The target is serine peptidase inhibitor, Kazal type 2, tandem duplicate 5, from Danio rerio.

Target sequence: MLAQIVLLLCLSVMATADDDCPLVPNCSRYHLPYCTKEHMPVCGTDGITYANECDLCAKMFEEKRNIILISKRGEC

Starting nanobody, numbered sequentially along the chain: EVQLVESGGGLVQAGGSLRLFCAASGFTLSEYHMAWLRQAPGKRREWVALIYTNGLAFYADSVKDRFTISRDNAKNTVSLQMNSLKPEDTAIYFCARIESNGPSLWGQGTQVTVSS

Predicted starting complex, target first:
């Protein structure tokens, strides 16, 4: 199936894939909207640098519930 | 065997509604975040809706307020209610199991065609 081939390519080259394979934040592990001040930045698919994954999840939770994924670890 | 099977696709007129279903077998759906993605001809696949194990749900801006993702852990299924359908919603819709590195399992997809 064409979709299965695309998934396999994404998984096999995920570390080198650009915008097609973003990481999914694990937002259910946090007590949103409350986050620690830990500095482990992530770059959101919205182009915004978040201080940590929890802050990205809090953005989704408190605003319009739009999907924001992680385009890369670190700053944008 | 571990698999996801999508159903409920079809042809519908603009303004109409459709409900997609995703049945999981071989694993316990309640332990995973789940998502719907879609791919229109000639376009990249896009995220449509995401539901976490605790029930938090998030949507692409283009479908927000029109689509609702739900999970039924007792039936081991996820569904997508699609209202106020538009021709640009025409695509193959895929159900996906989500793990830390993104989708770990996909279904075969179900075609949704919205005519004007």
């Amino acid at each position: 199936m064409l979709a299965q081939i695309v998934l396999l390519l994404c998984l096999s080259v995920m570390a080198t894939a650009d915008d097609d394979c973003p990481l999914v934040p694990n937002c259910s592990r946090y007590h949103l909207p409350y986050c620690t001040k830990e500095h482990m930045p992530v770059c959101g698919t919205d182009g915004i640098t978040y201080a940590n994954e929890c802050d990205l999840c809090a953005k989704m939770f408190e605003e319009k519930r739009n999907i924001i994924l992680i385009s890369k670890r670190g700053e944008c | 065997e571990v698999q996801l099977v999508e159903s409920g696709g079809g042809l519908v007129q603009a303004g109409g509604s459709l409900r997609l279903f995703c049945a999981a077998s071989g694993f316990t759906l309640s332990e995973y975040h789940m998502a719907w993605l879609r791919q229109a001809p000639g376009k990249r696949r896009e995220w449509v809706a995401l539901i976490y194990t605790n029930g938090l749900a998030f949507y692409a801006d283009s479908v927000k307020d029109r689509f609702t993702i739900s999970r039924d852990n007792a039936k081991n299924t996820v569904s997508l209610q699609m209202n106020s359908l538009k021709p640009e919603d025409t695509a193959i819709y895929f159900c996906a199991r989500i793990e830390s590195n993104g989708p770990s399992l996909w279904g075969q997809g179900t075609q949704v065609t919205v005519s004007s």

All structures and binding effects here are computed predictions, and experiments might show something different.

Problem: How does the binder respond to Y52->H + G102->N, in CDR2 and CDR3?

Solution: The pair is predicted to be very harmful. Binder Y52 hydrogen-bonds to the backbone of target P25 and lies against N26, C27 and S28, while G102 only grazes target V24. The mutant cannot be placed reliably, perhaps because histidine is too short to replace tyrosine. The starting sequence remains the working design.

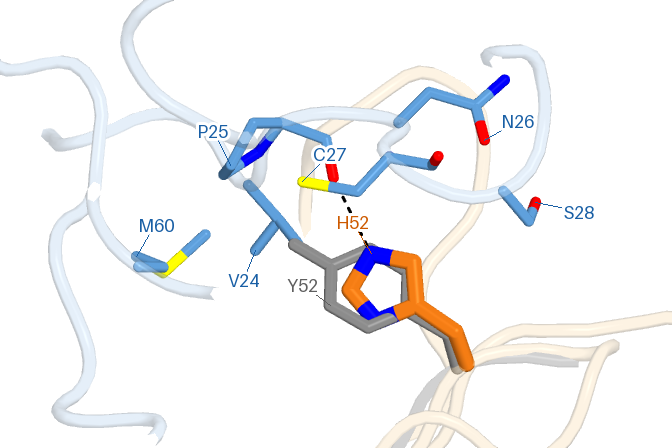
Y52->H beside target P25 to S28, with the old side chain gray, the new one orange and target residues blue. Here and below, any dashes link polar atoms that lie close in one sampled model; the text counts only contacts that most of the models share.

Problem: What follows from Y52->Q + F58->Y + S100->N, in the same loops?

Solution: The predicted effect is again very harmful, with no dependable binding position. Glutamine removes the ring at binder 52, and tyrosine adds a hydroxyl where F58 meets target M60, R65 and I67. S100 only skims target V24, so the CDR2 mutations are the likelier causes.

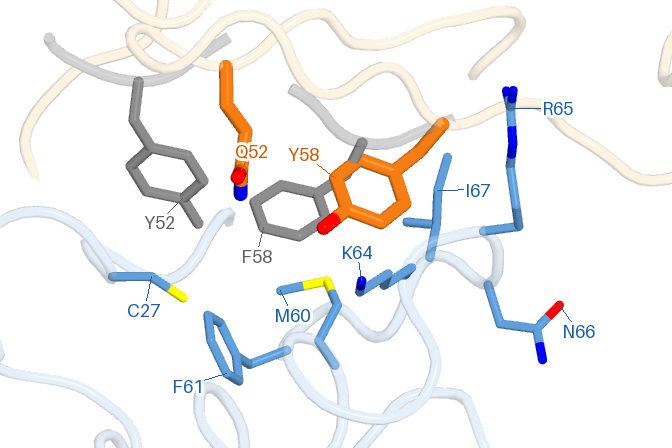
F58->Y and Y52->Q near target C27, M60, R65 and I67.

Problem: What about L50->R + I98->S, in CDR2 and CDR3?

Solution: This mutant is predicted to be very harmful. Binder L50 rests against target I67, and I98 against target V24. Putting charged and polar groups on these hydrophobic spots probably explains why no convincing complex emerges.

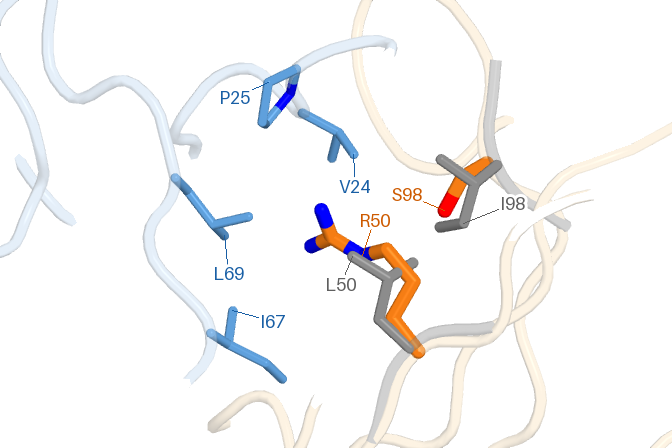
L50->R and I98->S overlaid on the earlier pose, near target V24 and I67.

Problem: How does Y52->R + N54->S fare, within CDR2?

Solution: It is predicted to be very harmful, leaving the binder's placement uncertain. Both original residues contact target S28. Flexible, charged arginine may be a poor substitute for a flat ring there, though shortening residue 54 could also contribute.

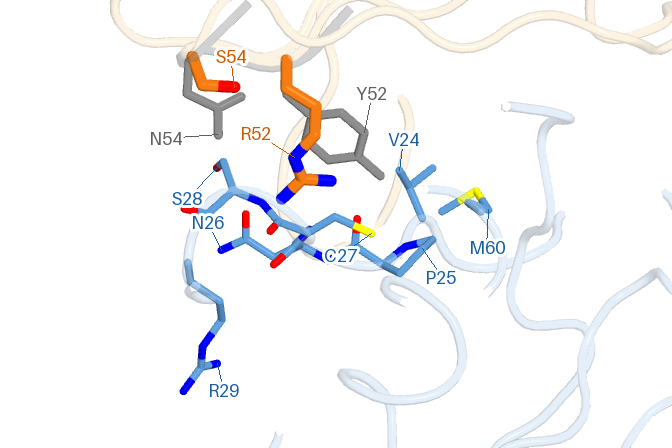
Y52->R and N54->S overlaid on the earlier pose, beside target V24 to R29.

Problem: What does Y59->F + L105->V do, in CDR2 and CDR3?

Solution: The pair is predicted to be harmless, but brings no gain and is not kept. Binder 59 hydrogen-bonds to target R65 and I67 backbone to backbone, which phenylalanine does too. The faint contact of L105 with target L7 disappears, as does that residue's packing with binder W106, at no evident cost.

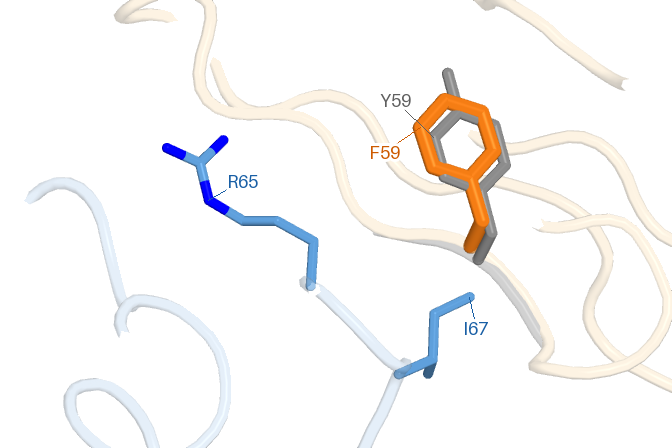
Y59->F with target R65 and I67.

Problem: What is the effect of F58->W + N101->W, in CDR2 and CDR3?

Solution: A very harmful one is predicted, with no trustworthy pose. Binder F58 sits against target M60, R65 and I67, whereas N101 hardly reaches target L23. Either bulky tryptophan might crowd the interface.

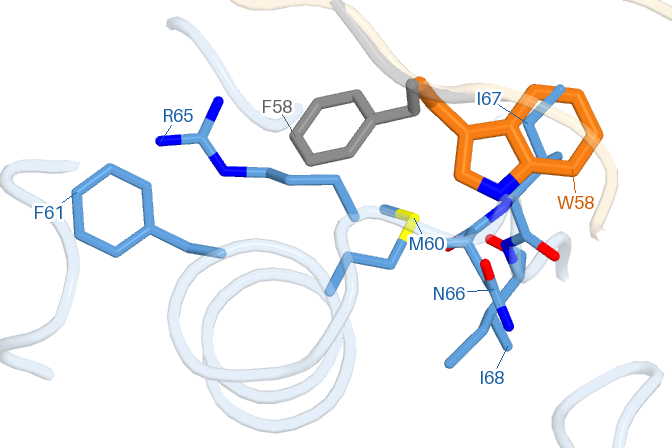
F58->W overlaid on the earlier pose, among target M60, F61, R65 and I67.

Problem: How does the CDR3 mutant S100->A + L105->I compare?

Solution: It is predicted to be harmless, and the working design stays. Binder A100 brushes target L23 and V24, and I105 has no lasting contact. Elsewhere, Y52 gains packing with target P25, while W106 leaves target L7. Both mutated positions seem peripheral.

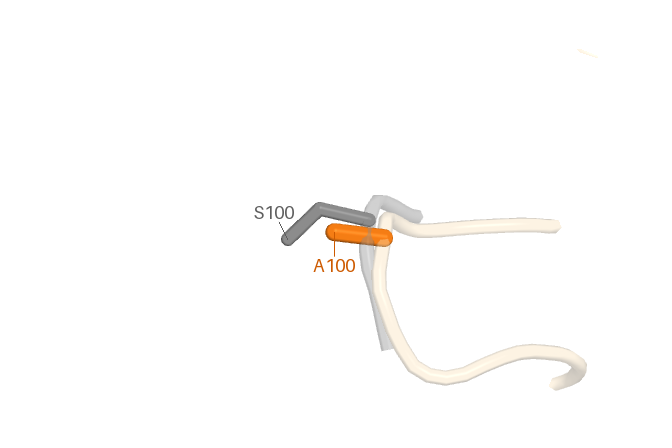
S100->A, with no target residue near enough to show.

Problem: What happens with F58->R + I98->L, in CDR2 and CDR3?

Solution: Overall it is predicted to be harmless, and it is not adopted. Binder R58 lies against target M60 and F61 and hydrogen-bonds to their backbones, while L98 preserves the contact with target V24. The binder shifts, adding contacts with target F61 and N66 but losing others, including the bond from binder Y59 to target R65. Arginine's long stem and hydrogen-bonding tip may compensate for the missing ring.

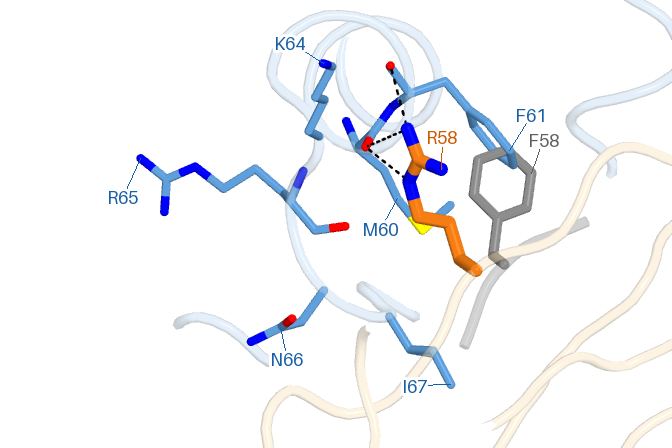
F58->R with target M60, F61, R65 and I67.

Problem: Where does Y52->N + G102->Y lead?

Solution: The combination is predicted to be very harmful, and no reliable complex results. Asparagine probably cannot cover target P25 to S28 as tyrosine does. Replacing binder G102, near target V24, with a large ring may also disturb CDR3.

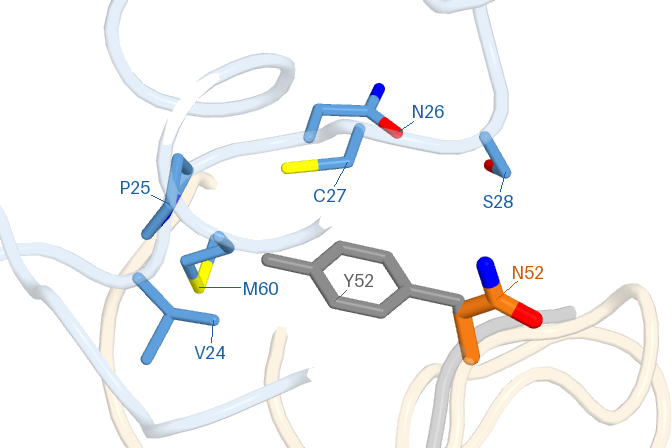
Y52->N beside target V24 to S28.

Problem: How is the binder affected by L56->D + F58->E, in CDR2?

Solution: These mutations are predicted to be very harmful. Binder L56 contacts target F61, and F58 covers target M60, R65 and I67. The mutant has no clear binding position, plausibly because burying carboxylates on this largely hydrophobic patch is costly.

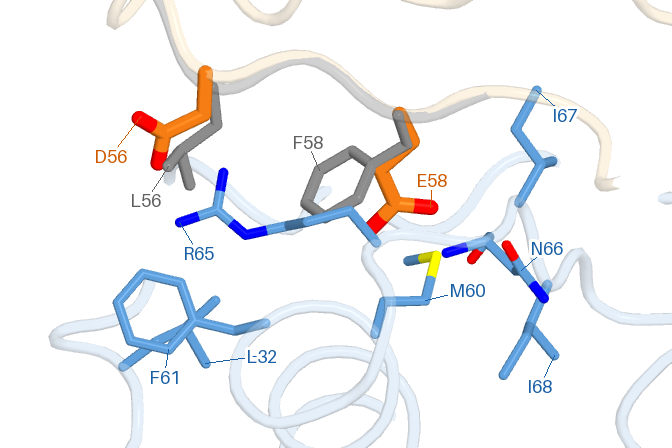
F58->E and L56->D overlaid on the earlier pose, near target M60, F61 and I67.

Problem: What comes of A57->T + S100->D, in CDR2 and CDR3?

Solution: The pair is predicted to be helpful and enters the working design. Binder T57 only grazes target R65, as alanine does, and D100 loses serine's faint touch on target V24, so their own contacts do not explain the gain. The pose shifts: binder L50 moves from target I67 to V24, binder R44 and Y52 gain packing with target D18 and P25 respectively, and W106 leaves target L7.

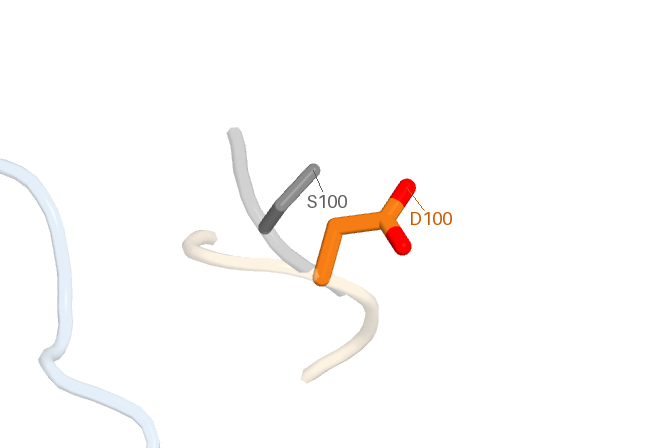
S100->D, with no target residue close enough to draw.

Problem: Against this new working design, how does N54->G + T57->N do?

Solution: It is predicted to be harmful and is dropped. Glycine gives up the contact of binder N54 with target S28, while N57 still just skims target R65. The lost contact, or a looser CDR2, could be responsible.

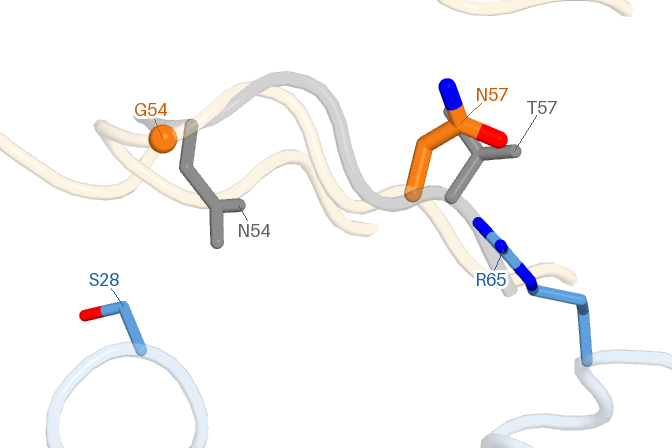
T57->N and N54->G with target S28 and R65.

Problem: What results from Y52->D + N54->Y?

Solution: This mutant is predicted to be very harmful and cannot be positioned with confidence. A short acid replaces the binder ring lying along target P25 to S28. A tyrosine at binder 54, beside target S28, apparently cannot stand in for it.

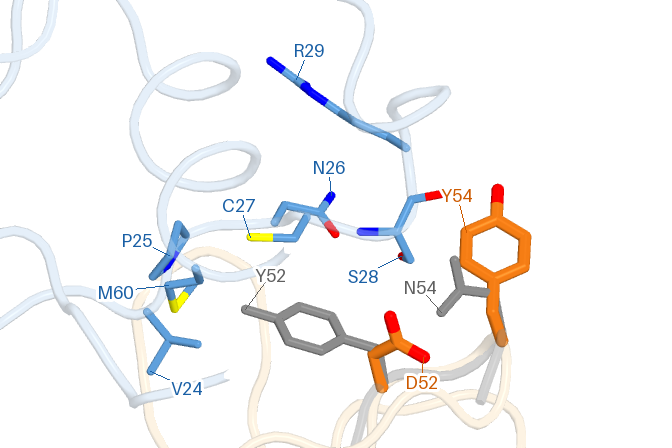
Y52->D and N54->Y overlaid on the earlier pose, beside target V24 to R29.

Problem: And Y52->F + Y59->K, also in CDR2?

Solution: Together they are predicted to be very harmful. Binder F52 lies along target V24 to S28 but lacks the hydroxyl that bonds to P25. K59 keeps its backbone pairing, yet the binder's framework K64 loses its hydrogen bonds to target K64 and N66. Either loss may matter, and a salt bridge from binder R44 to target D20 does not make up the difference.

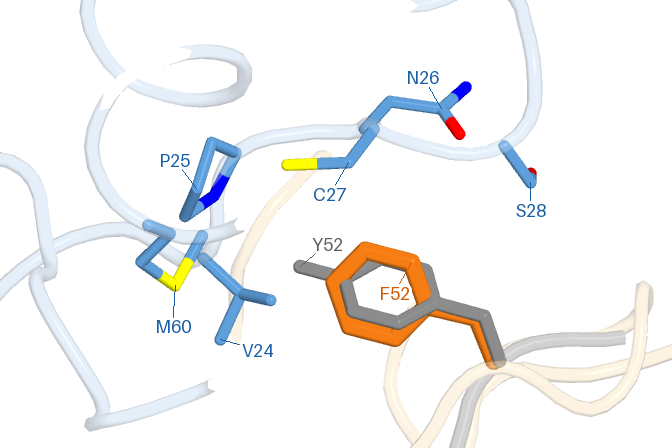
Y52->F beside target V24 to S28.

Problem: What does L56->W + G102->Q + P103->R bring, across CDR2 and CDR3?

Solution: The set is predicted to be helpful and is carried forward. Where leucine meets only target F61, binder W56 also reaches target C27, S28 and L32. Q102 settles against target L23, and R103, like the proline it replaces, makes no lasting contact. The pose adjusts, bringing binder W47 onto target P22 and L50 back onto target I67. Tryptophan's broad ring plausibly fills the patch better, though its share is not isolated.

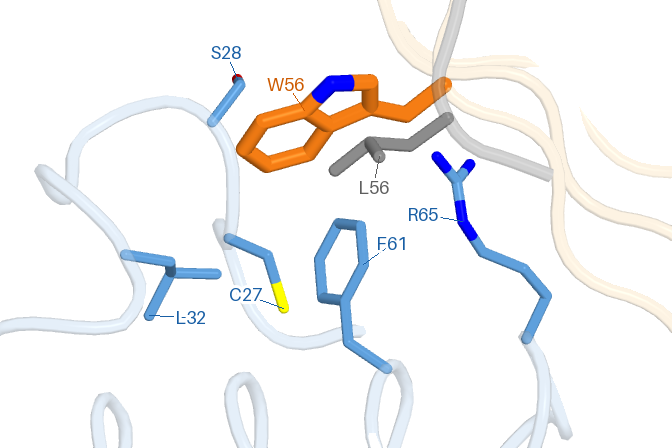
L56->W with target C27, S28, L32 and F61.

Problem: How does N101->G + R103->S fare, within CDR3?

Solution: These mutations are predicted to be helpful, and both join the working design. Binder N101 has no stable contact, but G101 forms a main-chain hydrogen bond with the backbone of target V24. Residue 103 stays unengaged. Glycine's flexibility may let the loop approach, although removing the arginine could also help.

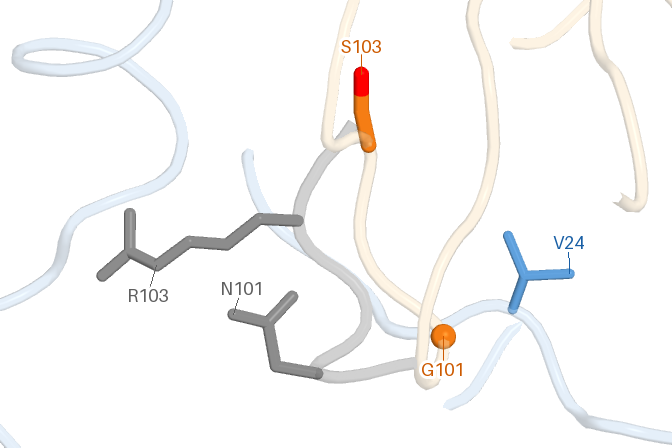
N101->G and R103->S near target V24, with the old binder overlaid on the new pose.

Problem: What is the outcome of F58->G + Y59->L, in CDR2?

Solution: It is predicted to be very harmful and is not kept. Binder F58 now rests on target M60, F61 and R65, whereas glycine scarcely reaches R65 and I67. L59 retains the backbone pairing, but T57 loses a backbone hydrogen bond to target R65. The missing ring is the likelier cause.

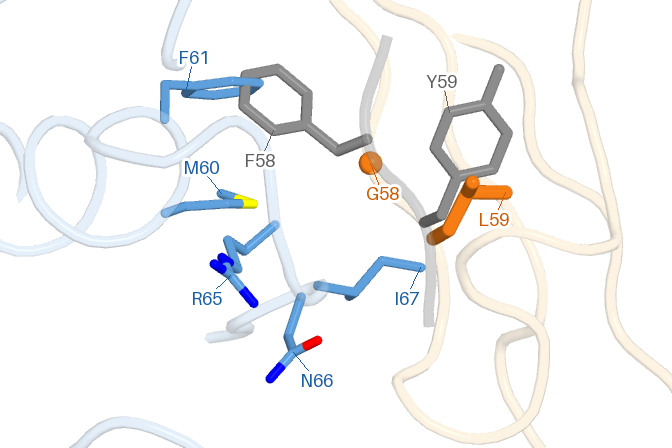
F58->G and Y59->L with target M60, F61, R65 and I67.

The best design overall carries L56->W + A57->T + S100->D + N101->G + G102->Q + P103->S. It is predicted to be far better than the start, with a confidently modelled interface.

Final sequence: EVQLVESGGGLVQAGGSLRLFCAASGFTLSEYHMAWLRQAPGKRREWVALIYTNGWTFYADSVKDRFTISRDNAKNTVSLQMNSLKPEDTAIYFCARIEDGQSSLWGQGTQVTVSS

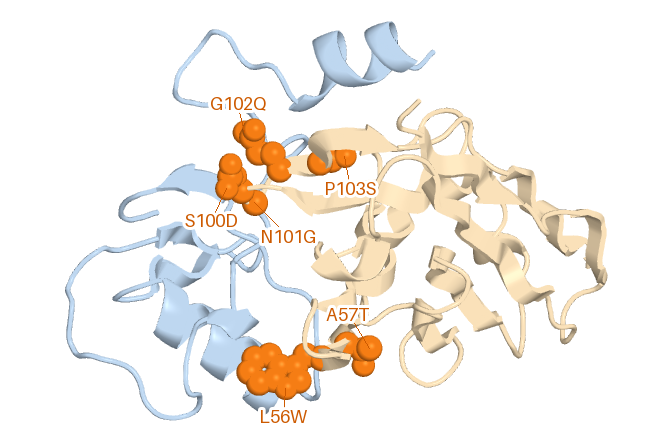
The final complex, with the target pale blue, the binder pale orange and side chains that differ from the start as orange spheres.

The predictions favor a binder built around CDR2, with the caution that every mutation comes in combination with others. They favor tyrosine at 52, its ring along target N26 to S28 and its hydroxyl available to the P25 backbone, with binder N54 beside it. A broad hydrophobic ring suits 56, facing target L32 and F61. At 58 they favor a side chain that lies against target M60 and F61: phenylalanine, with arginine tolerated. Position 59 pairs with target R65 and I67 through its backbone and accepts tyrosine or phenylalanine.

Around this core, the favored design keeps hydrophobic W47, L50 and I98 over target V24, I67 and L69. In CDR3, glycine at 101 bonds to the backbone of target V24, and glutamine at 102 meets target L23. The predictions argue against replacing binder Y52, cutting 54 or 58 down to glycine, enlarging the ring at 58, placing acids at 56 and 58, or making 50 and 98 charged or polar.